# A nanobody against a Flavobacterium Rieske domain protein

A phenylalanine, flanked by a proline and a leucine, marks this site on a Rieske domain-containing protein from Flavobacterium. The site is made of loops, and the binder is a nanobody (VHH), numbered sequentially. All structures and binding effects here are computed, not measured.

Target: MKKILPLLIAIISILSCSDDDIRTRNPFLPNYAVNVQVNLNLPAYSDLNYAGNAVWINSGSSGINGIILFNAGGSYLAWEATCPNQIPQNCSVLEISEPNVLCPCDNVTYSLYTGLPNADLRYPLMQYRTEVTGNVIRIFN

Starting binder: QVQLVESGGGLVQAGGSLRLSCAASGSISSIESAGWYRQAPGKQRELVAAIGDEDYTDYADSVKGRFTLSRDNAKNTVYLQMNSLKPEDTAVYYCNVDSEGEYWGQGTQVTVSS

The predicted pose of the binder on its target:
């Protein structure tokens, strides 16, 4: 048991580095704690059962301006609802226009599939992790 | 281990200037990104200036045109030049640096009297 535990720790550390290899830290966006659960059976979230739909979640520990949760047709992607290329201000709340979001600060759109802007800008949408268990999606960082 | 030491805070009259410094000590190879946060009593901490890779820089609306962020990579030091200070700029200012991890300073008080 003790000899297996050190090996398992080493293996886990190597596998966890893949998430740390993605340099998604955005210096303009505060890194607030995110921990939200979404139940797909609730009427507010029923559109998320269909690919191409997004829902804005702005309750609980939902980051800076909330979470945009998107059904990408085989996976769920969770995005911070804040424009990623400026320090947050009054115009920074992203507006959903599937399959994109619009940043009112600079009129740039970002793909909900990729997080990438339609312009030559440095930062994509800030992404949160998702974990699906039955009809519940946990969104966290 | 890396430590961040802020300095340059103090008491200043409205319209005055201060320059904050944030020096990274210890084993740090380079600053990848940095920011200055502030927290006034009873308020949430807010980011007021940040610099990323390739020197992409932005400021909160409340400080644009008055604050200038810069860095000296040879000294592993980040600066915040604060001009035309207002009483609402009164806060504890914290340096945040990302290198091979995220680091925070202990804070420096800035007080702007009217």
């Amino acid at each position: 048991m003790k000899k297996i535990l050190p090996l398992l720790i080493a293996i886990i550390s190597i596998l966890s580095c893949s998430d740390d290899d993605i340099r998604t830290r955005n210096p303009f966006l505060p890194n607030y704690a995110v921990n939200v659960q979404v139940n797909l059976n609730l009427p507010a979230y029923s559109d998320l059962n269909y690919a191409g739909n997004a829902v804005w979640i702005n309750s609980g520990s939902s980051g800076i301006n909330g979470i945009i949760l998107f059904n990408a047709g085989g996976s769920y992607l969770a995005w911070e609802a804040t424009c990623p290329n400026q320090i947050p201000q009054n115009c920074s709340v992203l507006e959903i226009s599937e399959p994109n979001v619009l940043c009112p600060c600079d009129n740039v759109t970002y793909s909900l599939y990729t997080g990438l802007p339609n312009a030559d800008l440095r930062y994509p949408l800030m992404q949160y992790r998702t974990e699906v268990t039955g009809n519940v999606i946990r969104i966290f960082n | 281990q890396v430590q961040l030491v802020e300095s340059g805070g103090g008491l200043v009259q409205a319209g005055g200037s201060l320059r904050l410094s944030c020096a990274a000590s210890g084993s740090i190879s380079s600053i990848e990104s940095a920011g200055w946060y502030r927290q006034a009593p009873g308020k949430q901490r807010e980011l007021v200036a940040a610099i990323g890779d390739e020197d992409y820089t932005d400021y909160a609306d409340s400080v644009k045109g008055r604050f200038t962020l810069s860095r000296d990579n040879a000294k592993n030091t980040v600066y915040l030049q604060m001009n035309s200070l207002k009483p609402e700029d009164t806060a504890v200012y914290y340096c945040n640096v990302d290198s091979e991890g995220e680091y925070w300073g202990q804070g420096t008080q800035v007080t702007v009297s009217s």

Each round edits the reference, the best design so far, and is compared with it.

## Round 1: Y56R

Binder Y56, in CDR2, lies against target R122. Predicted affinity for the Y56R variant goes up sharply, and it becomes the reference.

R56 rests on target F28 and hydrogen-bonds to the N85 backbone, probably because arginine offers both a long flank and donors at its tip. The binder's framework joins in, with Y37 meeting target P30, Q44 meeting Y32, and R45 forming a backbone hydrogen bond to Y32. Binder A50 loses target P27, and binder D61 loses Q89.

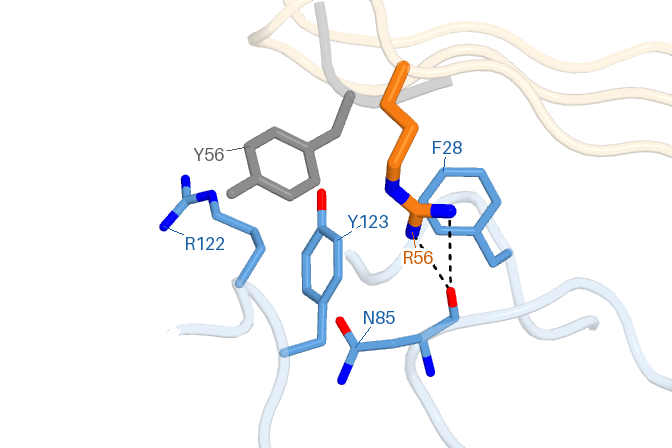
Y56R with target F28, N85, R122 and Y123; the old side chain is gray, the new one orange and the target blue. Throughout, dashed lines are the polar contacts of just the one model drawn; a bond that most other predictions lack is treated as absent in the text.

## Round 2: A50V/R56M

Binder A50 and R56, both in CDR2, touch target F28, and R56 also bonds to N85. Predicted binding with A50V/R56M worsens greatly.

The model cannot place the variant reliably. Valine may crowd F28, and methionine cannot donate arginine's hydrogen bond, but the two effects are not separated.

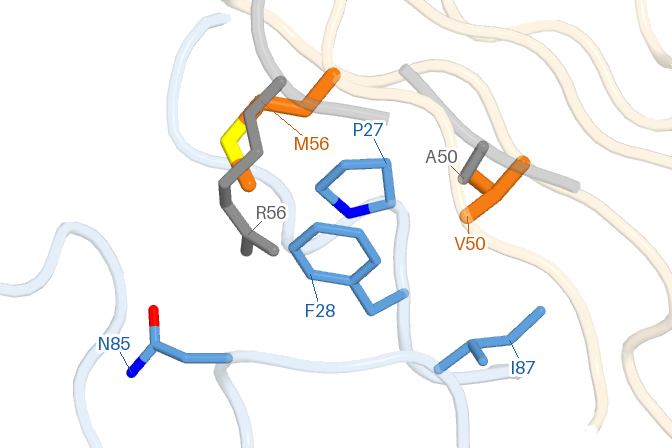
A50V/R56M with target P27, F28, N85 and I87.

## Round 3: G52R/E102L

Binder G52 grazes target P27 and F28, while E102 in CDR3 forms a salt bridge with target R25. In the model, G52R/E102L performs far worse than the reference.

No dependable complex emerges. Leucine gives up the charge pairing, and arginine adds bulk and positive charge at an arginine-rich site, so either could be responsible.

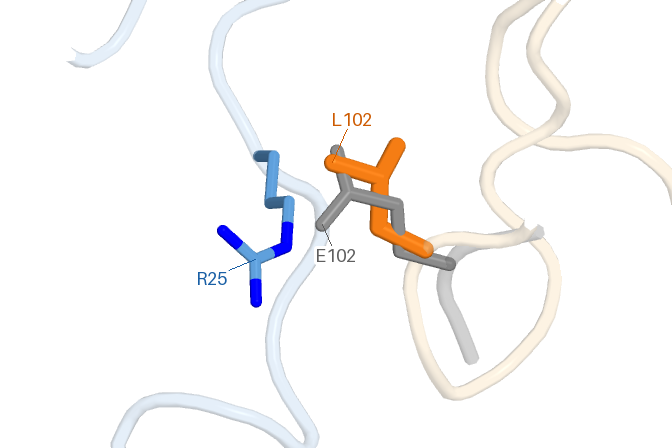
E102L, laid onto the reference pose, with target R25.

## Round 4: I51M/D58Y

In CDR2, binder I51 brushes target P27, while D58 contacts F28 and I87 and hydrogen-bonds to the I87 backbone. In this model, I51M/D58Y appears to leave the binder much worse at binding.

Its placement is uncertain. Tyrosine may disrupt the backbone bond, though I51M could also contribute.

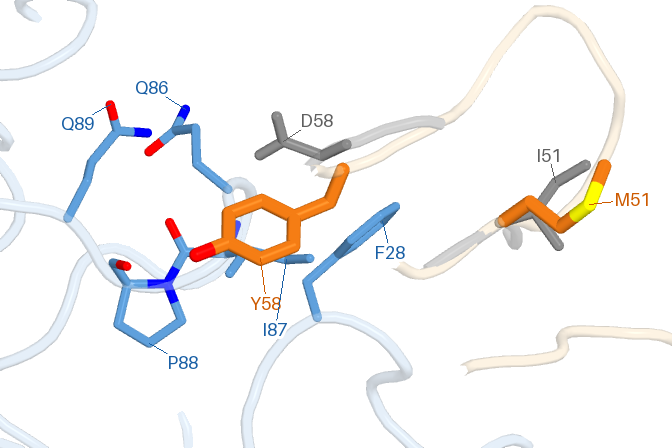
I51M/D58Y, laid onto the reference pose, with target F28, Q86, I87, P88 and Q89.

## Round 5: D58I

Binder D58, the partner of the target's I87 backbone, now changes alone. D58I is likely to be highly detrimental to binding.

Again the model finds no convincing arrangement. Isoleucine might seem suited to F28 and I87, but its side chain cannot accept a hydrogen bond, which probably matters more.

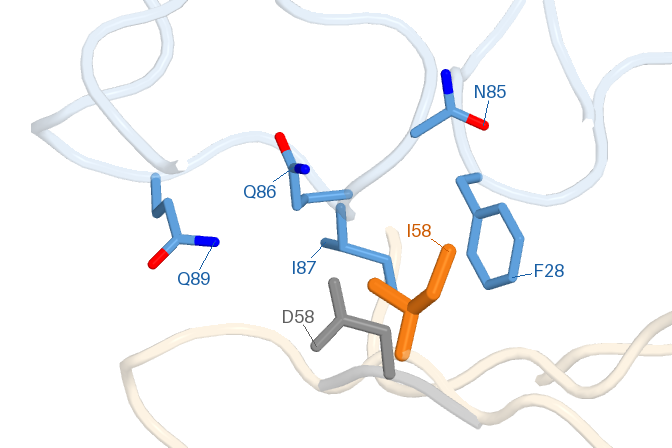
D58I, laid onto the reference pose, with target F28, N85, Q86, I87 and Q89.

## Round 6: G52D/E54Y

Binder G52 only skims target P27 and F28, and E54, also in CDR2, has no lasting contact. Engineered into the reference, G52D/E54Y tightens predicted binding, and the pair is carried forward.

D52 now sits against target F28, and Y54 against R122. Both add contact surface, and aromatic rings pair well with arginine, but neither edit can be credited alone.

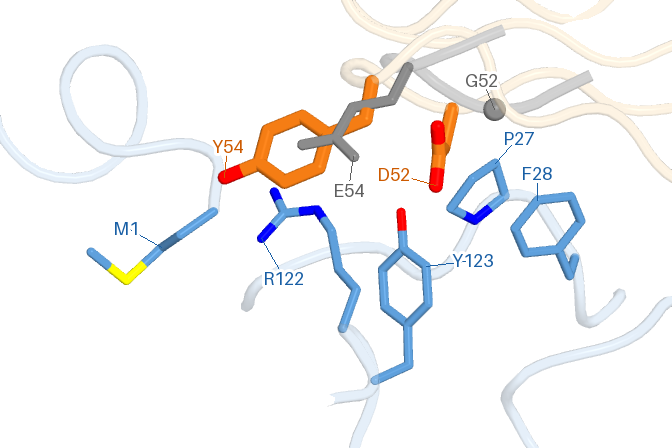
G52D/E54Y with target P27, F28, R122 and Y123.

## Round 7: Y59W

Binder Y59, in CDR2, makes glancing contact with target I87. Predicted affinity for the Y59W variant goes down.

The larger ring still only grazes I87. Elsewhere, binder D52 gains a hydrogen bond to target Y123, while E102 stops resting against R25. These mixed changes do not clearly explain the drop.

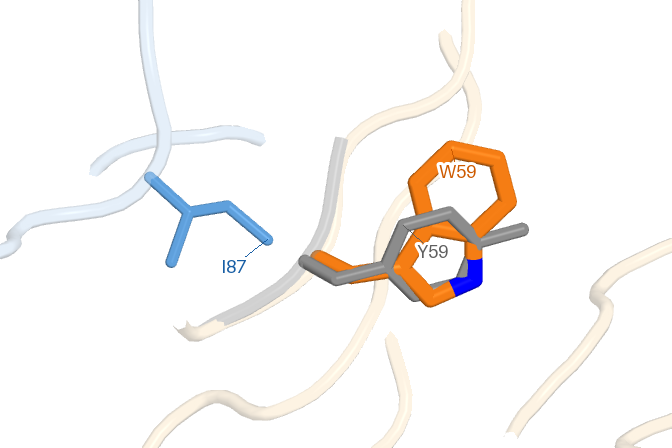
Y59W with target I87.

## Round 8: D58P

Binder D58 combines contact with target F28 and I87 with a bond to the I87 backbone. Modelled binding with D58P worsens severely.

Proline still touches both residues, but the hydrogen bond is gone. As with isoleucine, nonpolar contact seems a poor substitute, and proline may also strain the strand.

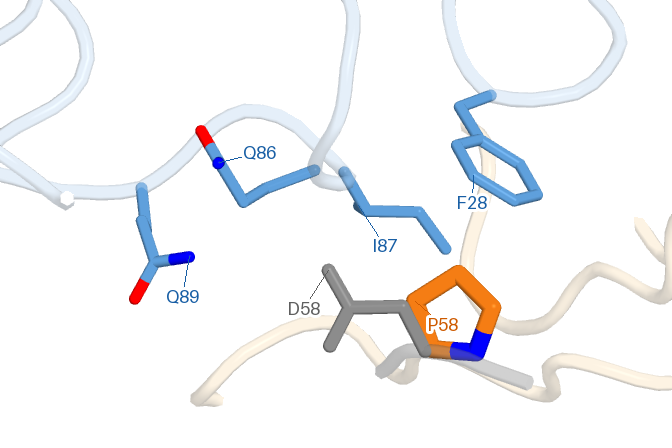
D58P with target F28, Q86, I87 and Q89.

## Round 9: E100L

Binder E100, in CDR3, has no consistent target partner. The E100L variant is predicted to perform on par with the reference, which stays.

Leucine finds no partner either, so the side chain probably matters little. Binder L47 loses its contact with target P30 at no evident cost.

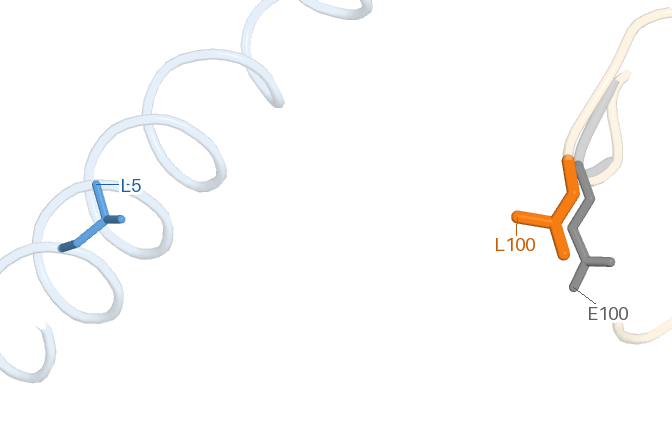
E100L with target L5.

## Round 10: D98E/E100D

In CDR3, binder D98 leans on target R25, while E100 is unengaged. In this model, D98E/E100D leaves binding about unchanged, and neither edit is kept.

E98 only brushes R25, and D100 stays free. Both retain their charge, and close contact at 98 appears dispensable.

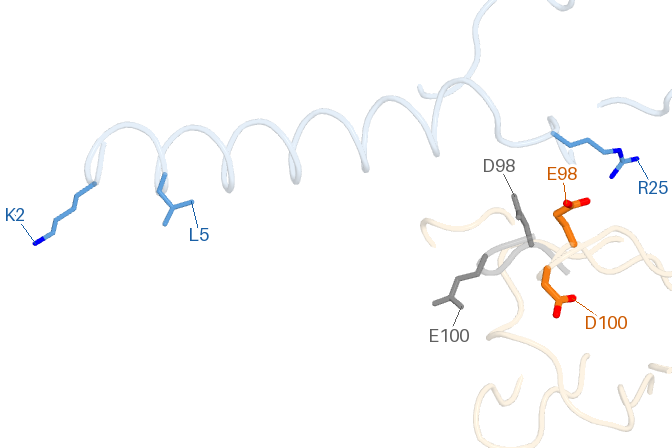
D98E/E100D with target K2, L5 and R25.

## Round 11: A50Y

Binder A50 nestles against target F28 and I87. A50Y is likely to be very damaging to binding.

The model settles on no reliable complex. A tyrosine ring probably cannot fit where a methyl group meets these two side chains.

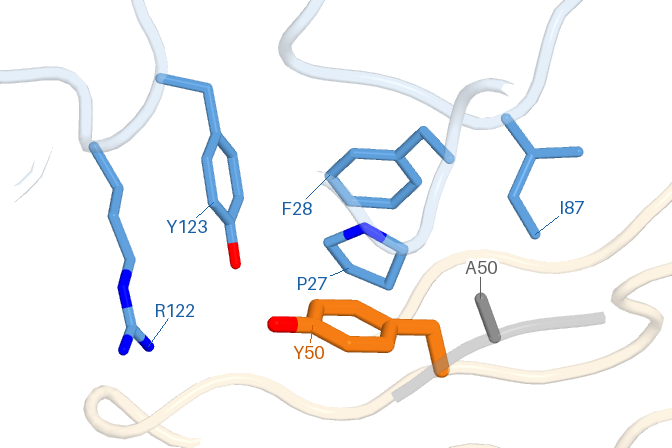
A50Y with target P27, F28, I87, R122 and Y123.

## Round 12: Y54V/G101V

Binder Y54 lies along target R122, and G101 in CDR3 has no stable contact. Added to the reference, Y54V/G101V preserves predicted binding and is not adopted.

V54 still contacts R122, and V101 just reaches target R25. An aromatic ring at 54 seems unnecessary, unless the edits offset each other.

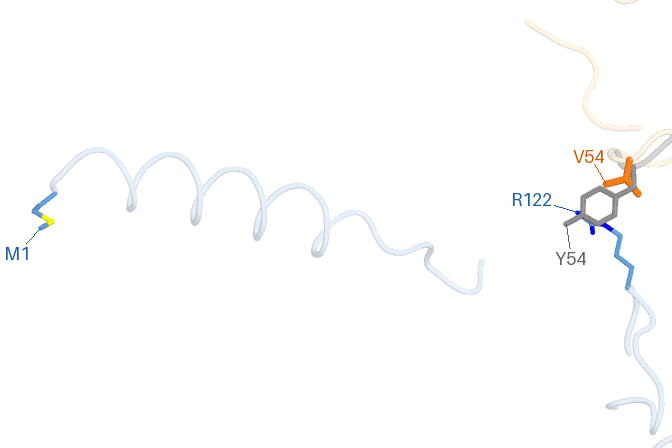
Y54V with target M1 and R122.

## Round 13: D53E/Y59D

Binder D53, in CDR2, forms a salt bridge with target R122, and Y59 grazes I87. Predicted affinity for the D53E/Y59D variant falls.

E53 keeps the bridge, and D59 still grazes I87. However, binder R56 loses both its F28 contact and its N85 bond. That plausibly explains the decline, though either edit could be the trigger.

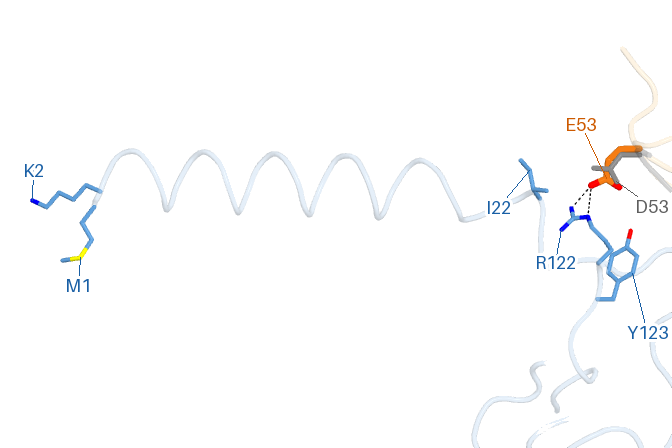
D53E with target I22, R122 and Y123.

## Round 14: S99M

Binder S99, in CDR3, makes no sustained target contact. Predicted binding with S99M holds, and the reference stays.

The longer methionine also finds no partner, suggesting that this position lies outside the interface.

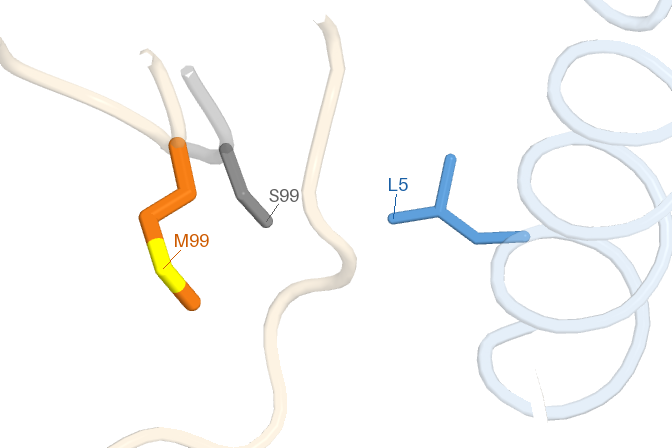
S99M with target L5.

## Round 15: E100D

Binder E100, with no regular target contact, is now shortened on its own. The E100D variant performs much like the reference in the model and is not kept.

D100 is equally unengaged. Together with E100L, this suggests that neither length nor charge matters much here.

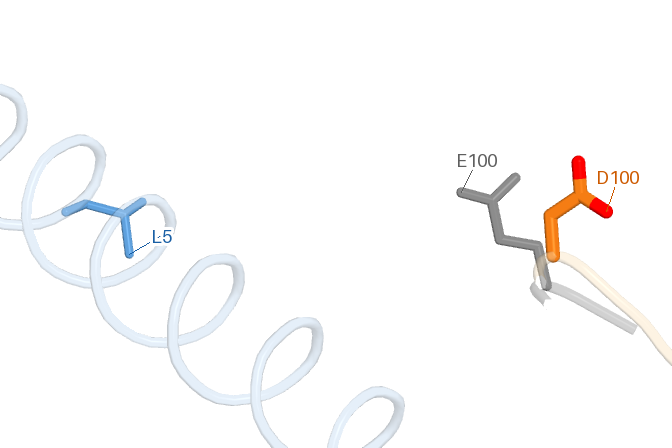
E100D with target L5.

## Round 16: D52P

Binder D52 rests against target F28. In this model, D52P appears to leave the binder far worse at binding.

No trustworthy placement results. Proline restricts the backbone and removes its NH group, which may distort the CDR2 stretch facing F28 and R122.

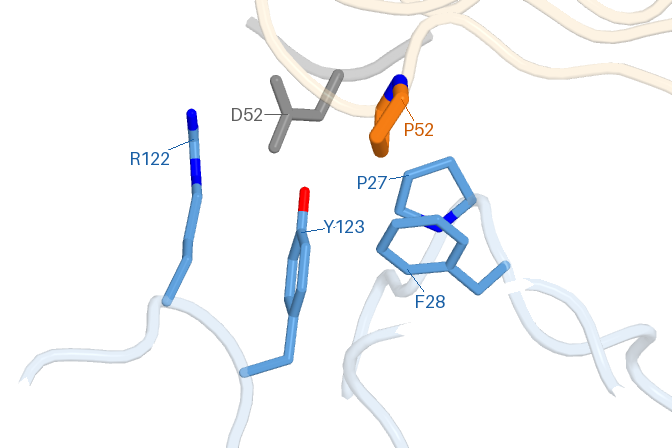
D52P with target P27, F28, R122 and Y123.

## Round 17: A50S/G101A

Binder A50 touches target F28 and I87, while G101 has no firm contact. A50S/G101A is likely to be strongly detrimental to binding.

The complex cannot be modelled with confidence. Since valine is tolerated at 101 in round 12, suspicion falls on serine's hydroxyl in a nonpolar spot, though A50S is not tested alone.

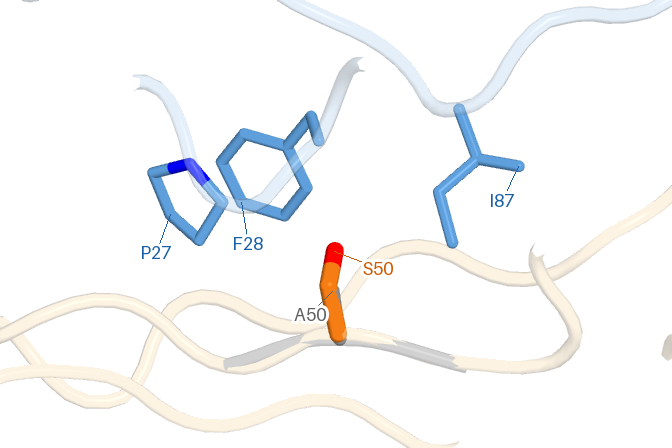
A50S, laid onto the reference pose, with target P27, F28 and I87.

## Round 18: Y59L/E102F

Binder Y59 skims target I87, and E102 holds a salt bridge with R25. Built into the reference, Y59L/E102F loosens predicted binding.

Neither new residue keeps a stable contact, and the binder shifts on the target. Losing the salt bridge is a plausible cause, but the other variants at 59 also fare worse.

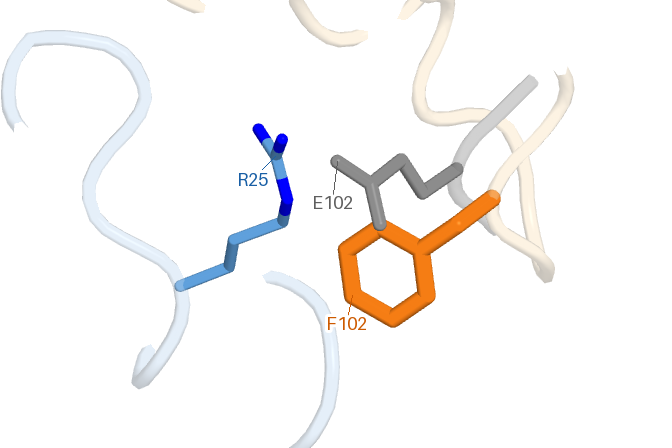
E102F with target R25.

## G52D/E54Y/Y56R

The best design is the reference from round 6. It is predicted to bind far better than the starting binder, and its interface is modelled with confidence.

Final binder: QVQLVESGGGLVQAGGSLRLSCAASGSISSIESAGWYRQAPGKQRELVAAIDDYDRTDYADSVKGRFTLSRDNAKNTVYLQMNSLKPEDTAVYYCNVDSEGEYWGQGTQVTVSS

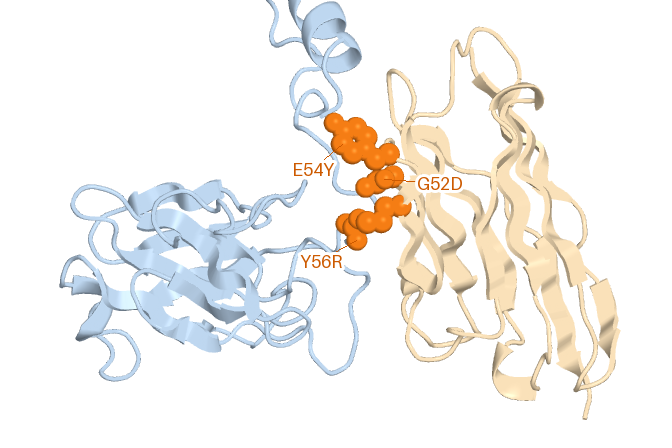
The final complex, with the target pale blue, the binder pale orange and the changed side chains as orange spheres.

## What the target wants

The predictions favor a binder that surrounds target F28 and I87 and hydrogen-bonds to the nearby backbone. That means a small nonpolar alanine at binder position 50, arginine at 56 to reach N85, and aspartate at 58 to reach I87. Binder D52 and framework L47 also meet F28, while Y37, Q44 and R45 cover target P30 and Y32, and S33 meets P27.

The target's arginines appear to suit acidic partners, with binder D53 at R122 and E102 at R25, although neither is tested alone. At binder position 54, tyrosine or valine can lie against R122. Positions 98 to 101 seem tolerant but yield no gain.

The predictions argue against bulk at 50, proline at 52, and isoleucine or proline at 58. With less certainty, they also disfavor polarity at 50, removing the charge at 102, and replacing Y59, despite its faint contact.